Engineer: The target is a bacterial ABM domain-containing protein: MSYKVVLVFDLVQGMADEELRRSQEDGSFPNLLAAQPGFREFELVKVNESKTLSIQTWETEKDWWQALETVRQQAASTAADPPRENILISRDFLGGWVKAHRAVGG

The starting minibinder is: SEEEIEEEEEKIFDEIAEEAVKNGNKAEFLELERKDGDKEYLVFFLIVENPNGEKEILGIDEYELEEEEEQ

This is the structural model for those sequences.
Amino acid sequence: MSYKVVLVFDLVQGMADEELRRSQEDGSFPNLLAAQPGFREFELVKVNESKTLSIQTWETEKDWWQALETVRQQAASTAADPPRENILISRDFLGGWVKAHRAVGG
Amino acid sequence: SEEEIEEEEEKIFDEIAEEAVKNGNKAEFLELERKDGDKEYLVFFLIVENPNGEKEILGIDEYELEEEEEQ
């Protein structure tokens, strides 16, 4: 049974491409998560110019929560570059066990 | 009930997905069961991919499952 994490990011208008670019940098949150035990897949989706979404697949929910704790500690200990303009307005977490995943119409 | 929610959401998203497919896109339905403390939720996503390979979320719904379903 796999576990999926969906994060929905509401951003300053026009910043979706910048958020995607930041997400691909070395040391970014997605790349740090991808190095953790149990990680399977990470997908970044641009919804519009002010909203992005990530879908992550983990072997188990426990692996996800453990990875999140580890990465938070890594970020705190590896001092980030100088502060950048904050483009994040809000973030929603929607994650769970896959009950169904199917193509429609196609 | 959980089954009623799942059936209704599948019907709604299938209708939207069929329109997207008619317009030349691919569609995927994703259903998750989420647990937050003592509460459980069903979360539904409709993901559409256009012919250029760009993906979009057309629908996100979340329902809290009520404990009254225990007999």

Analyst: All structures and binding effects here are predicted from modelled interfaces, not measured.

Engineer: How does the binder fare with L to D at position 42?

Analyst: Worse, by prediction, so the starting design remains the baseline. Its L42, on the second strand, only grazes target K99. Aspartate might seem to suit a lysine, but no reliable complex emerges, perhaps because it is a poor strand former.

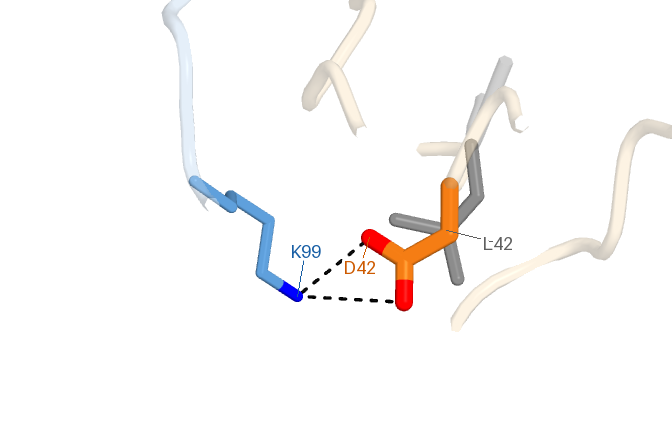
Position 42, L to D, near target K99, with the old side chain gray, the new one orange and the target blue. Each close-up shows one of several predicted models, with close polar atoms joined by dashes; the description keeps to bonds found in a majority of the models.

Engineer: Would E to I at position 31, E to Y at 33 and R to H at 34 improve on the baseline?

Analyst: Yes, a predicted improvement, and all three carry forward. On the binder's first strand, 31 and 33 keep their backbone hydrogen bonds to target K99, A100 and W97, though 33 stops packing against K99. H34 still touches target L94 and now hydrogen-bonds to the G95 backbone. Isoleucine and tyrosine favor strands and may steady the pairing, but no replacement can be credited alone.

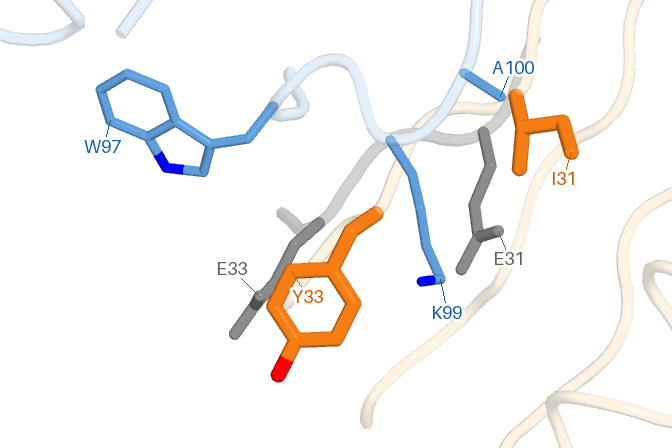
E to I at 31 and E to Y at 33, with target W97, K99 and A100.

Engineer: With F to D at position 13 and F to H at 29, would the binder hold more firmly?

Analyst: No, far less firmly in the prediction. Binder F13, on the helix, lies against target R102, and F29 pairs with that residue's backbone. The variant has no dependable placement, possibly because two hydrophobic rings give way to polar groups.

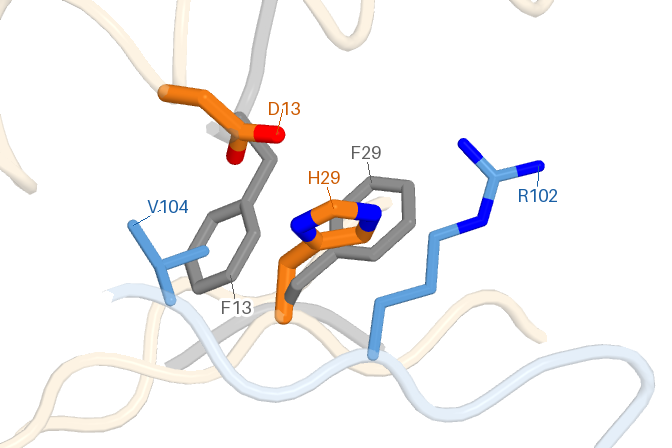
F to D at 13 and F to H at 29, with target R102 and V104.

Engineer: How about E to G at position 6, A to V at 27 and H to D at 34?

Analyst: The predicted result is far worse, with no credible docking. In the baseline, helix residue E6 forms a salt bridge with target K99, A27 pairs with target V104, and H34 bonds to target G95. Glycine may loosen the helix, but the causes cannot be separated.

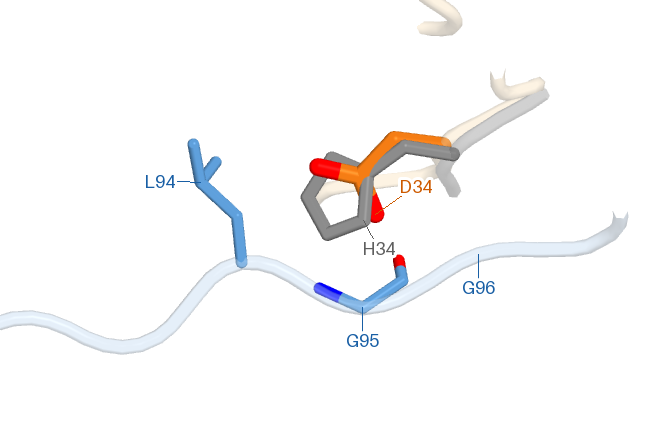
H to D at 34, with target L94, G95 and G96.

Engineer: Would F to Y at position 45 be an improvement?

Analyst: Yes, a predicted gain, and it joins the baseline. Both rings, on the binder's second strand, rest against target V6 and L53. Elsewhere, binder I60 reaches target V47 and several helix contacts shift. The contacts don't explain why the added hydroxyl helps.

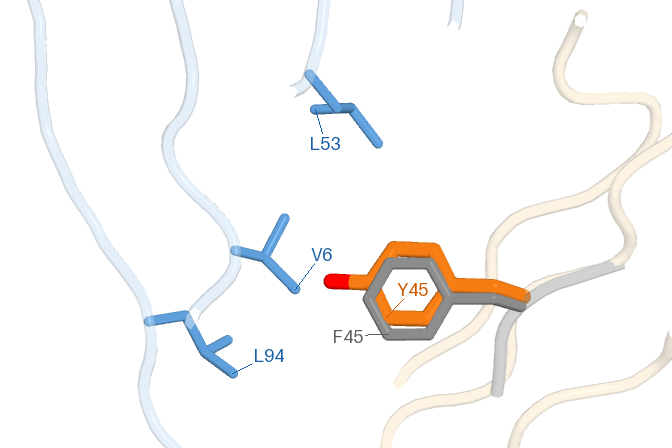
F to Y at 45, with target V6, L53 and L94.

Engineer: Would A to P at position 27, L to M at 42 and K to L at 55 tighten the hold?

Analyst: No, the predicted hold is much weaker, and the binder finds no convincing position. Binder L42 had been touching target K99. Proline lacks the amide hydrogen that A27 could offer target V104, and leucine cannot reproduce the salt bridge from third-strand K55 to target E43. Either might contribute.

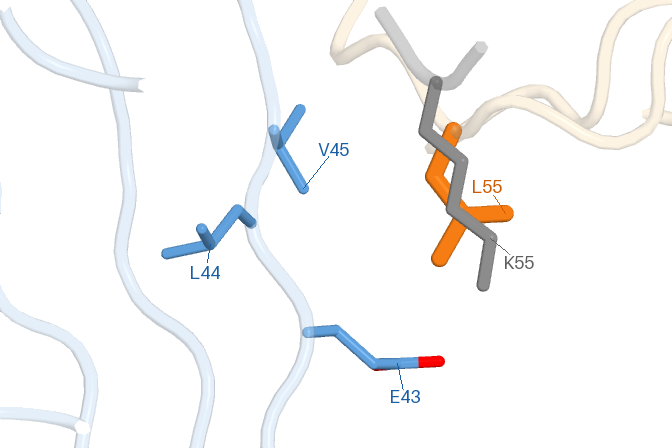
K to L at 55, with target E43, L44 and V45.

Engineer: How do L to P at position 30 and Y to F at 33 compare with the baseline?

Analyst: They are predicted to do far worse, leaving no trustworthy complex. Binder L30 nestles against target K4, V98 and H101, while Y33 contacts W97 and K99. Proline in the middle of the pairing strand is the likelier culprit, though that is an inference.

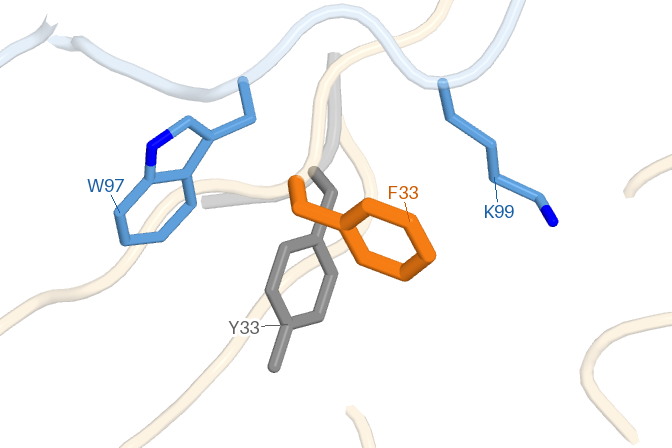
Y to F at 33, with target W97 and K99.

Engineer: Would L to V at position 30 with Y to W at 33 be a better choice?

Analyst: No, a predicted setback. The shorter V30 keeps target K4 and H101 but loses V98. W33 retains the backbone bond to target W97, yet trades packing against it for contact with M1. Leucine's reach may matter, although the tryptophan could also be responsible.

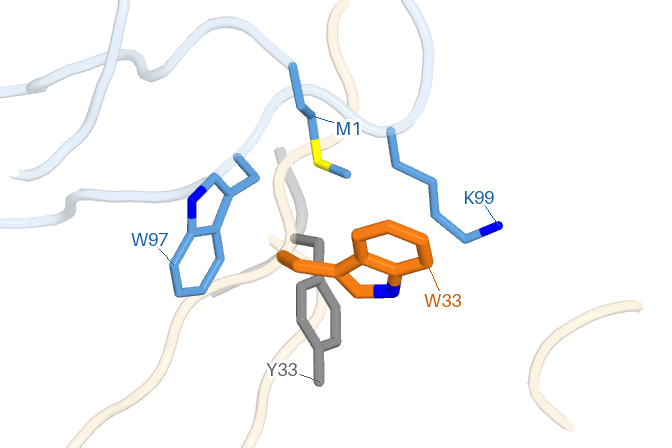
Y to W at 33, with target M1, W97 and K99.

Engineer: Does E to V at position 56 give a firmer hold?

Analyst: No, a looser one is predicted. Either side chain on the binder's third strand merely brushes target V45 and K46, so the contacts leave this unexplained.

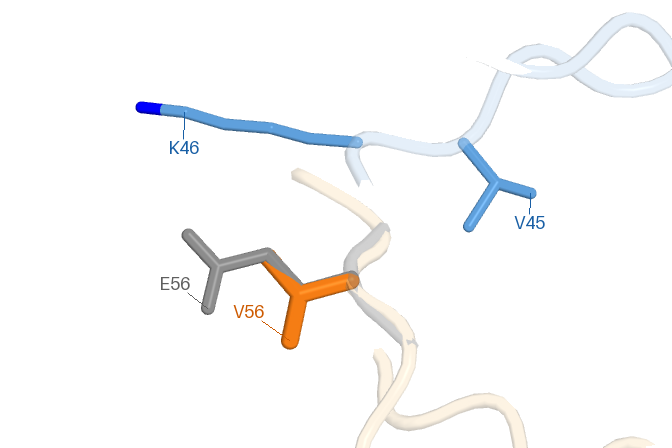
E to V at 56, with target V45 and K46.

Engineer: How does the step with E to S at position 28 and I to L at 57 fare?

Analyst: Better, by prediction, and both enter the baseline. Binder E28 hydrogen-bonded to target H101 but sat near the negative E43, whereas S28 tucks against A103. L57 keeps the backbone bond to target K46 and contact with V47, while losing V45 and L53. Relief of charge repulsion is plausible, but neither replacement appears alone.

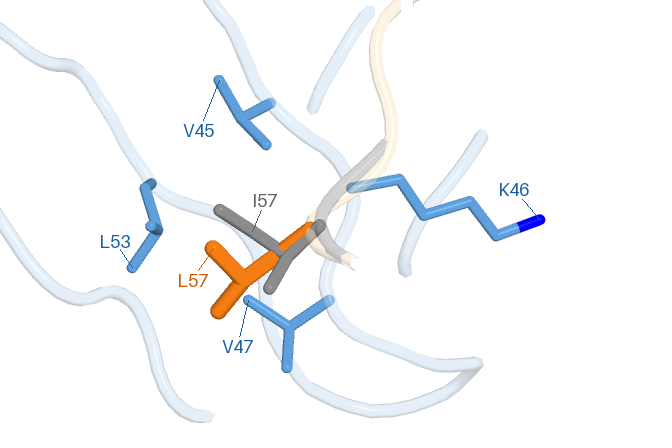
I to L at 57, with target V45, K46, V47 and L53.

Engineer: Would E to L at position 2, F to L at 13 and I to V at 31 improve things?

Analyst: No, the prediction is a setback. The binder's helix loses both the salt bridge from E2 to target K99 and the packing of F13 on target R102. V31 preserves isoleucine's contacts with target K99 and A100, so the helix changes look more suspect.

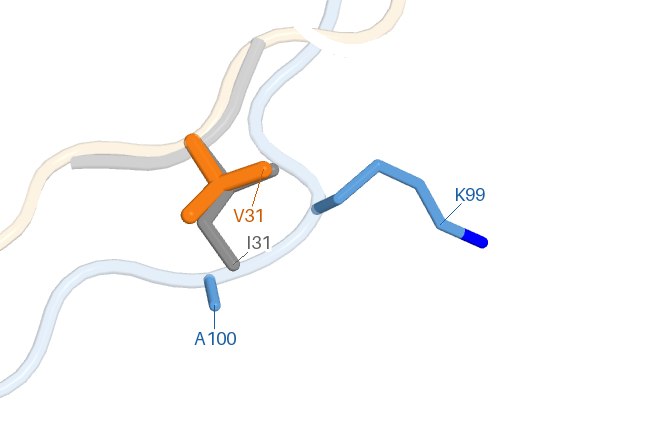
I to V at 31, with target K99 and A100.

Engineer: Would it grip more firmly with F to L at position 13, N to A at 25 and L to Q at 32?

Analyst: No, far less firmly, as modelled. Binder L13 again misses target R102, and loop residue 25 loses a faint touch on G105. L32 fitted against target K4, G96 and V98, while Q32 only skims that area, which probably prefers a nonpolar side chain.

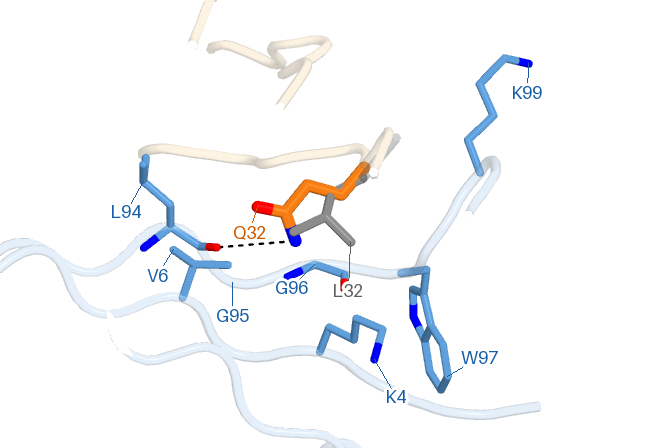
L to Q at 32, with target K4, V6, L94, G95, G96, W97 and K99.

Engineer: How about F to R at position 13, D to Q at 14 and V to Y at 43?

Analyst: The prediction is far worse, with no reliable arrangement. Binder D14 formed a salt bridge with target R102, so these replacements remove that attraction and put a like charge next door. Binder V43 only brushed target L94, and tyrosine's part is unclear.

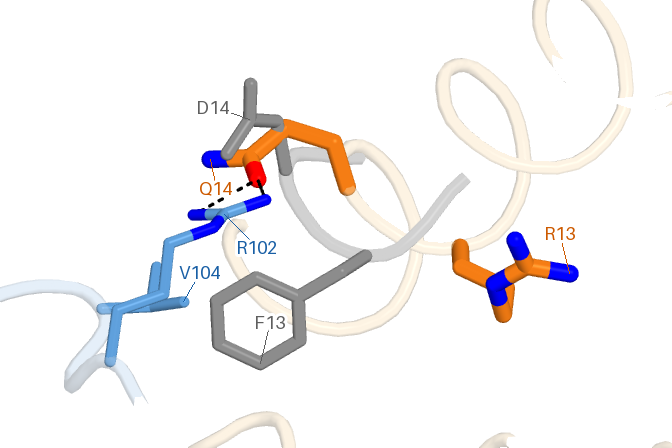
F to R at 13 and D to Q at 14, with target R102 and V104.

Engineer: Would F to E at position 13, on its own, improve the baseline?

Analyst: No, a predicted setback. Despite its opposite charge, binder E13 makes no lasting contact with target R102. The arginine seems better served here by an aromatic ring to lie against.

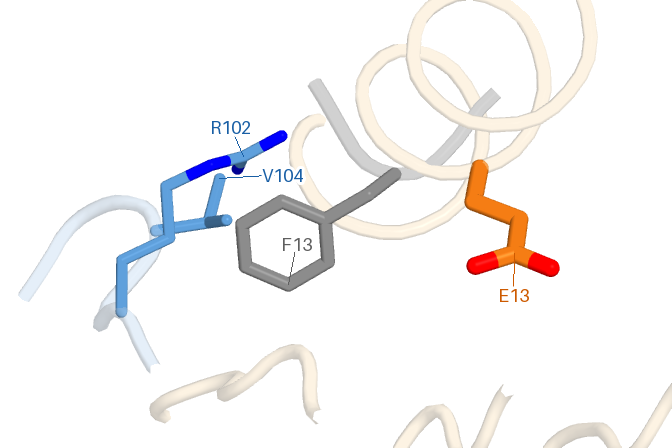
F to E at 13, with target R102 and V104.

Engineer: Would E to D at position 6, H to D at 34 and Y to F at 45 strengthen the hold?

Analyst: No, it is predicted to be much weaker. The salt bridges from binder positions 6 and 2 to target K99 both vanish. D34 loses the bond to target G95 and scarcely meets L94. F45 keeps target V6 and adds L53, but undoes an earlier gain. All three may contribute.

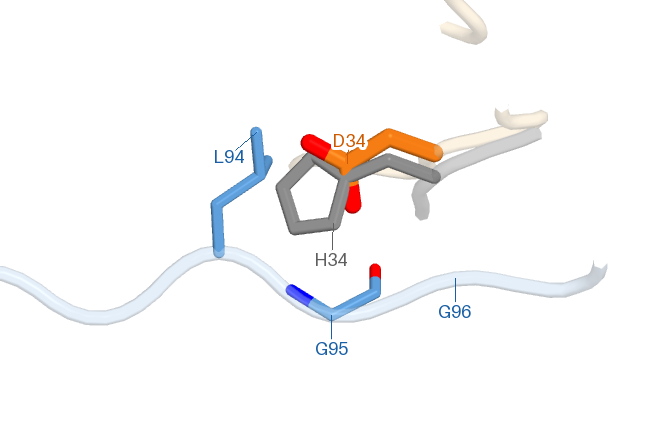
H to D at 34, with target L94, G95 and G96.

Engineer: How do F to L at position 29, E to K at 56 and L to P at 57 fare?

Analyst: Far worse, by prediction. Binder L29 keeps the backbone pairing with target R102, and K56 makes no persistent contact. P57 touches target V47 and L53 but loses the backbone bond to K46, probably because proline has no amide hydrogen to donate.

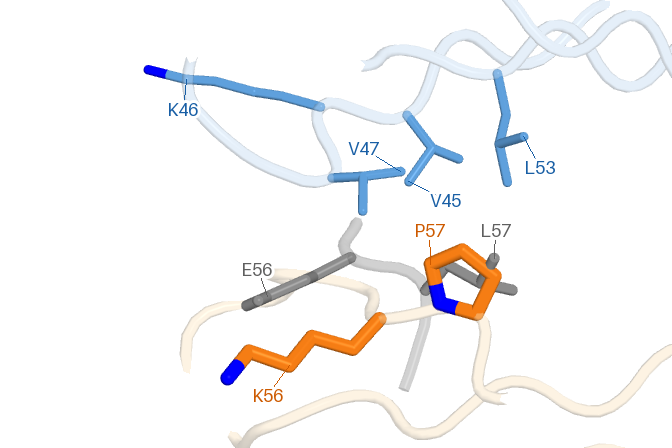
E to K at 56 and L to P at 57, with target V45, K46, V47 and L53.

Engineer: Would E to I at position 6, F to L at 29 and E to N at 70 improve on the baseline?

Analyst: Yes, a predicted improvement, and all three are kept. Binder I6 replaces a salt bridge with packing against target K99. L29 still pairs with target R102, and loop position 70 has no steady contact either way. Binder F13 and A17 now reach target V104, suggesting a better-seated helix, though the credit cannot be divided.

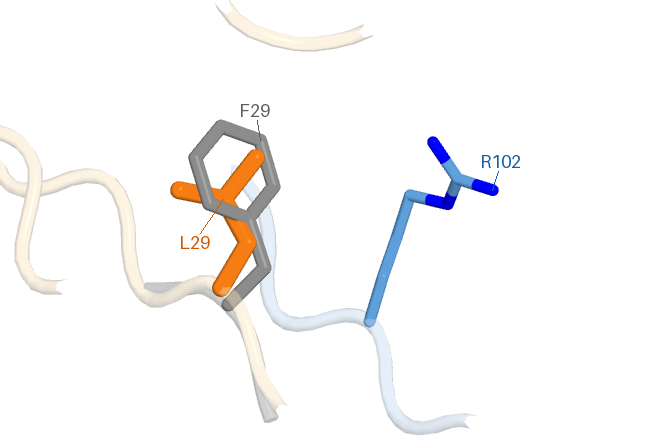
F to L at 29, with target R102.

Engineer: Which design is best overall?

Analyst: That one, with a confidently modelled interface and far better predicted binding than the start: SEEEIIEEEEKIFDEIAEEAVKNGNKASLLILYHKDGDKEYLVFYLIVENPNGEKELLGIDEYELEEEENQ

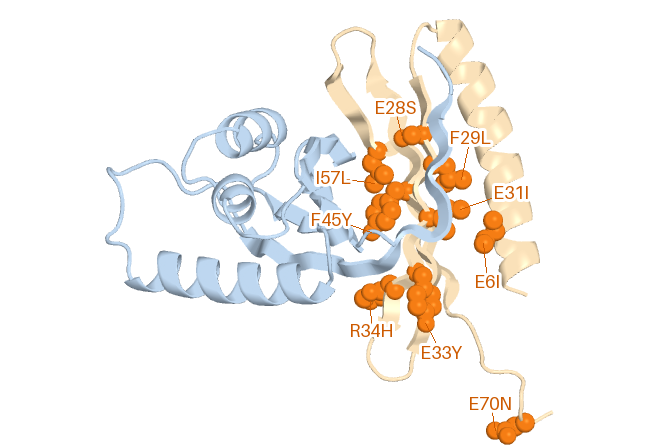
The final complex, target pale blue and binder pale orange, with side chains that differ from the start as orange spheres.

Engineer: What does this target want from a binder?

Analyst: The predictions favor backbone pairing on two fronts: binder 27, 29, 31 and 33 along target W97 to V104, and binder 55 and 57 with target K46. On the binder's strands, they favor leucines at 30 and 32 against target V98, histidine at 34 by G95, tyrosine at 45 over V6, and lysine at 55 facing E43. Small, neutral S28, along with I31, Y33 and L57, also belongs to the favored set. From the helix, target R102 appears to want a ring at 13 and an acid at 14, while K99 accepts an acid at 2 and nonpolar packing at 6.

They argue against proline in the pairing strands, charge at 13, polarity at 32, aspartate at 34 or 42, and valine at 56. Only the preferences at 13, 42, 45 and 56 rest on single replacements, so the others are less certain.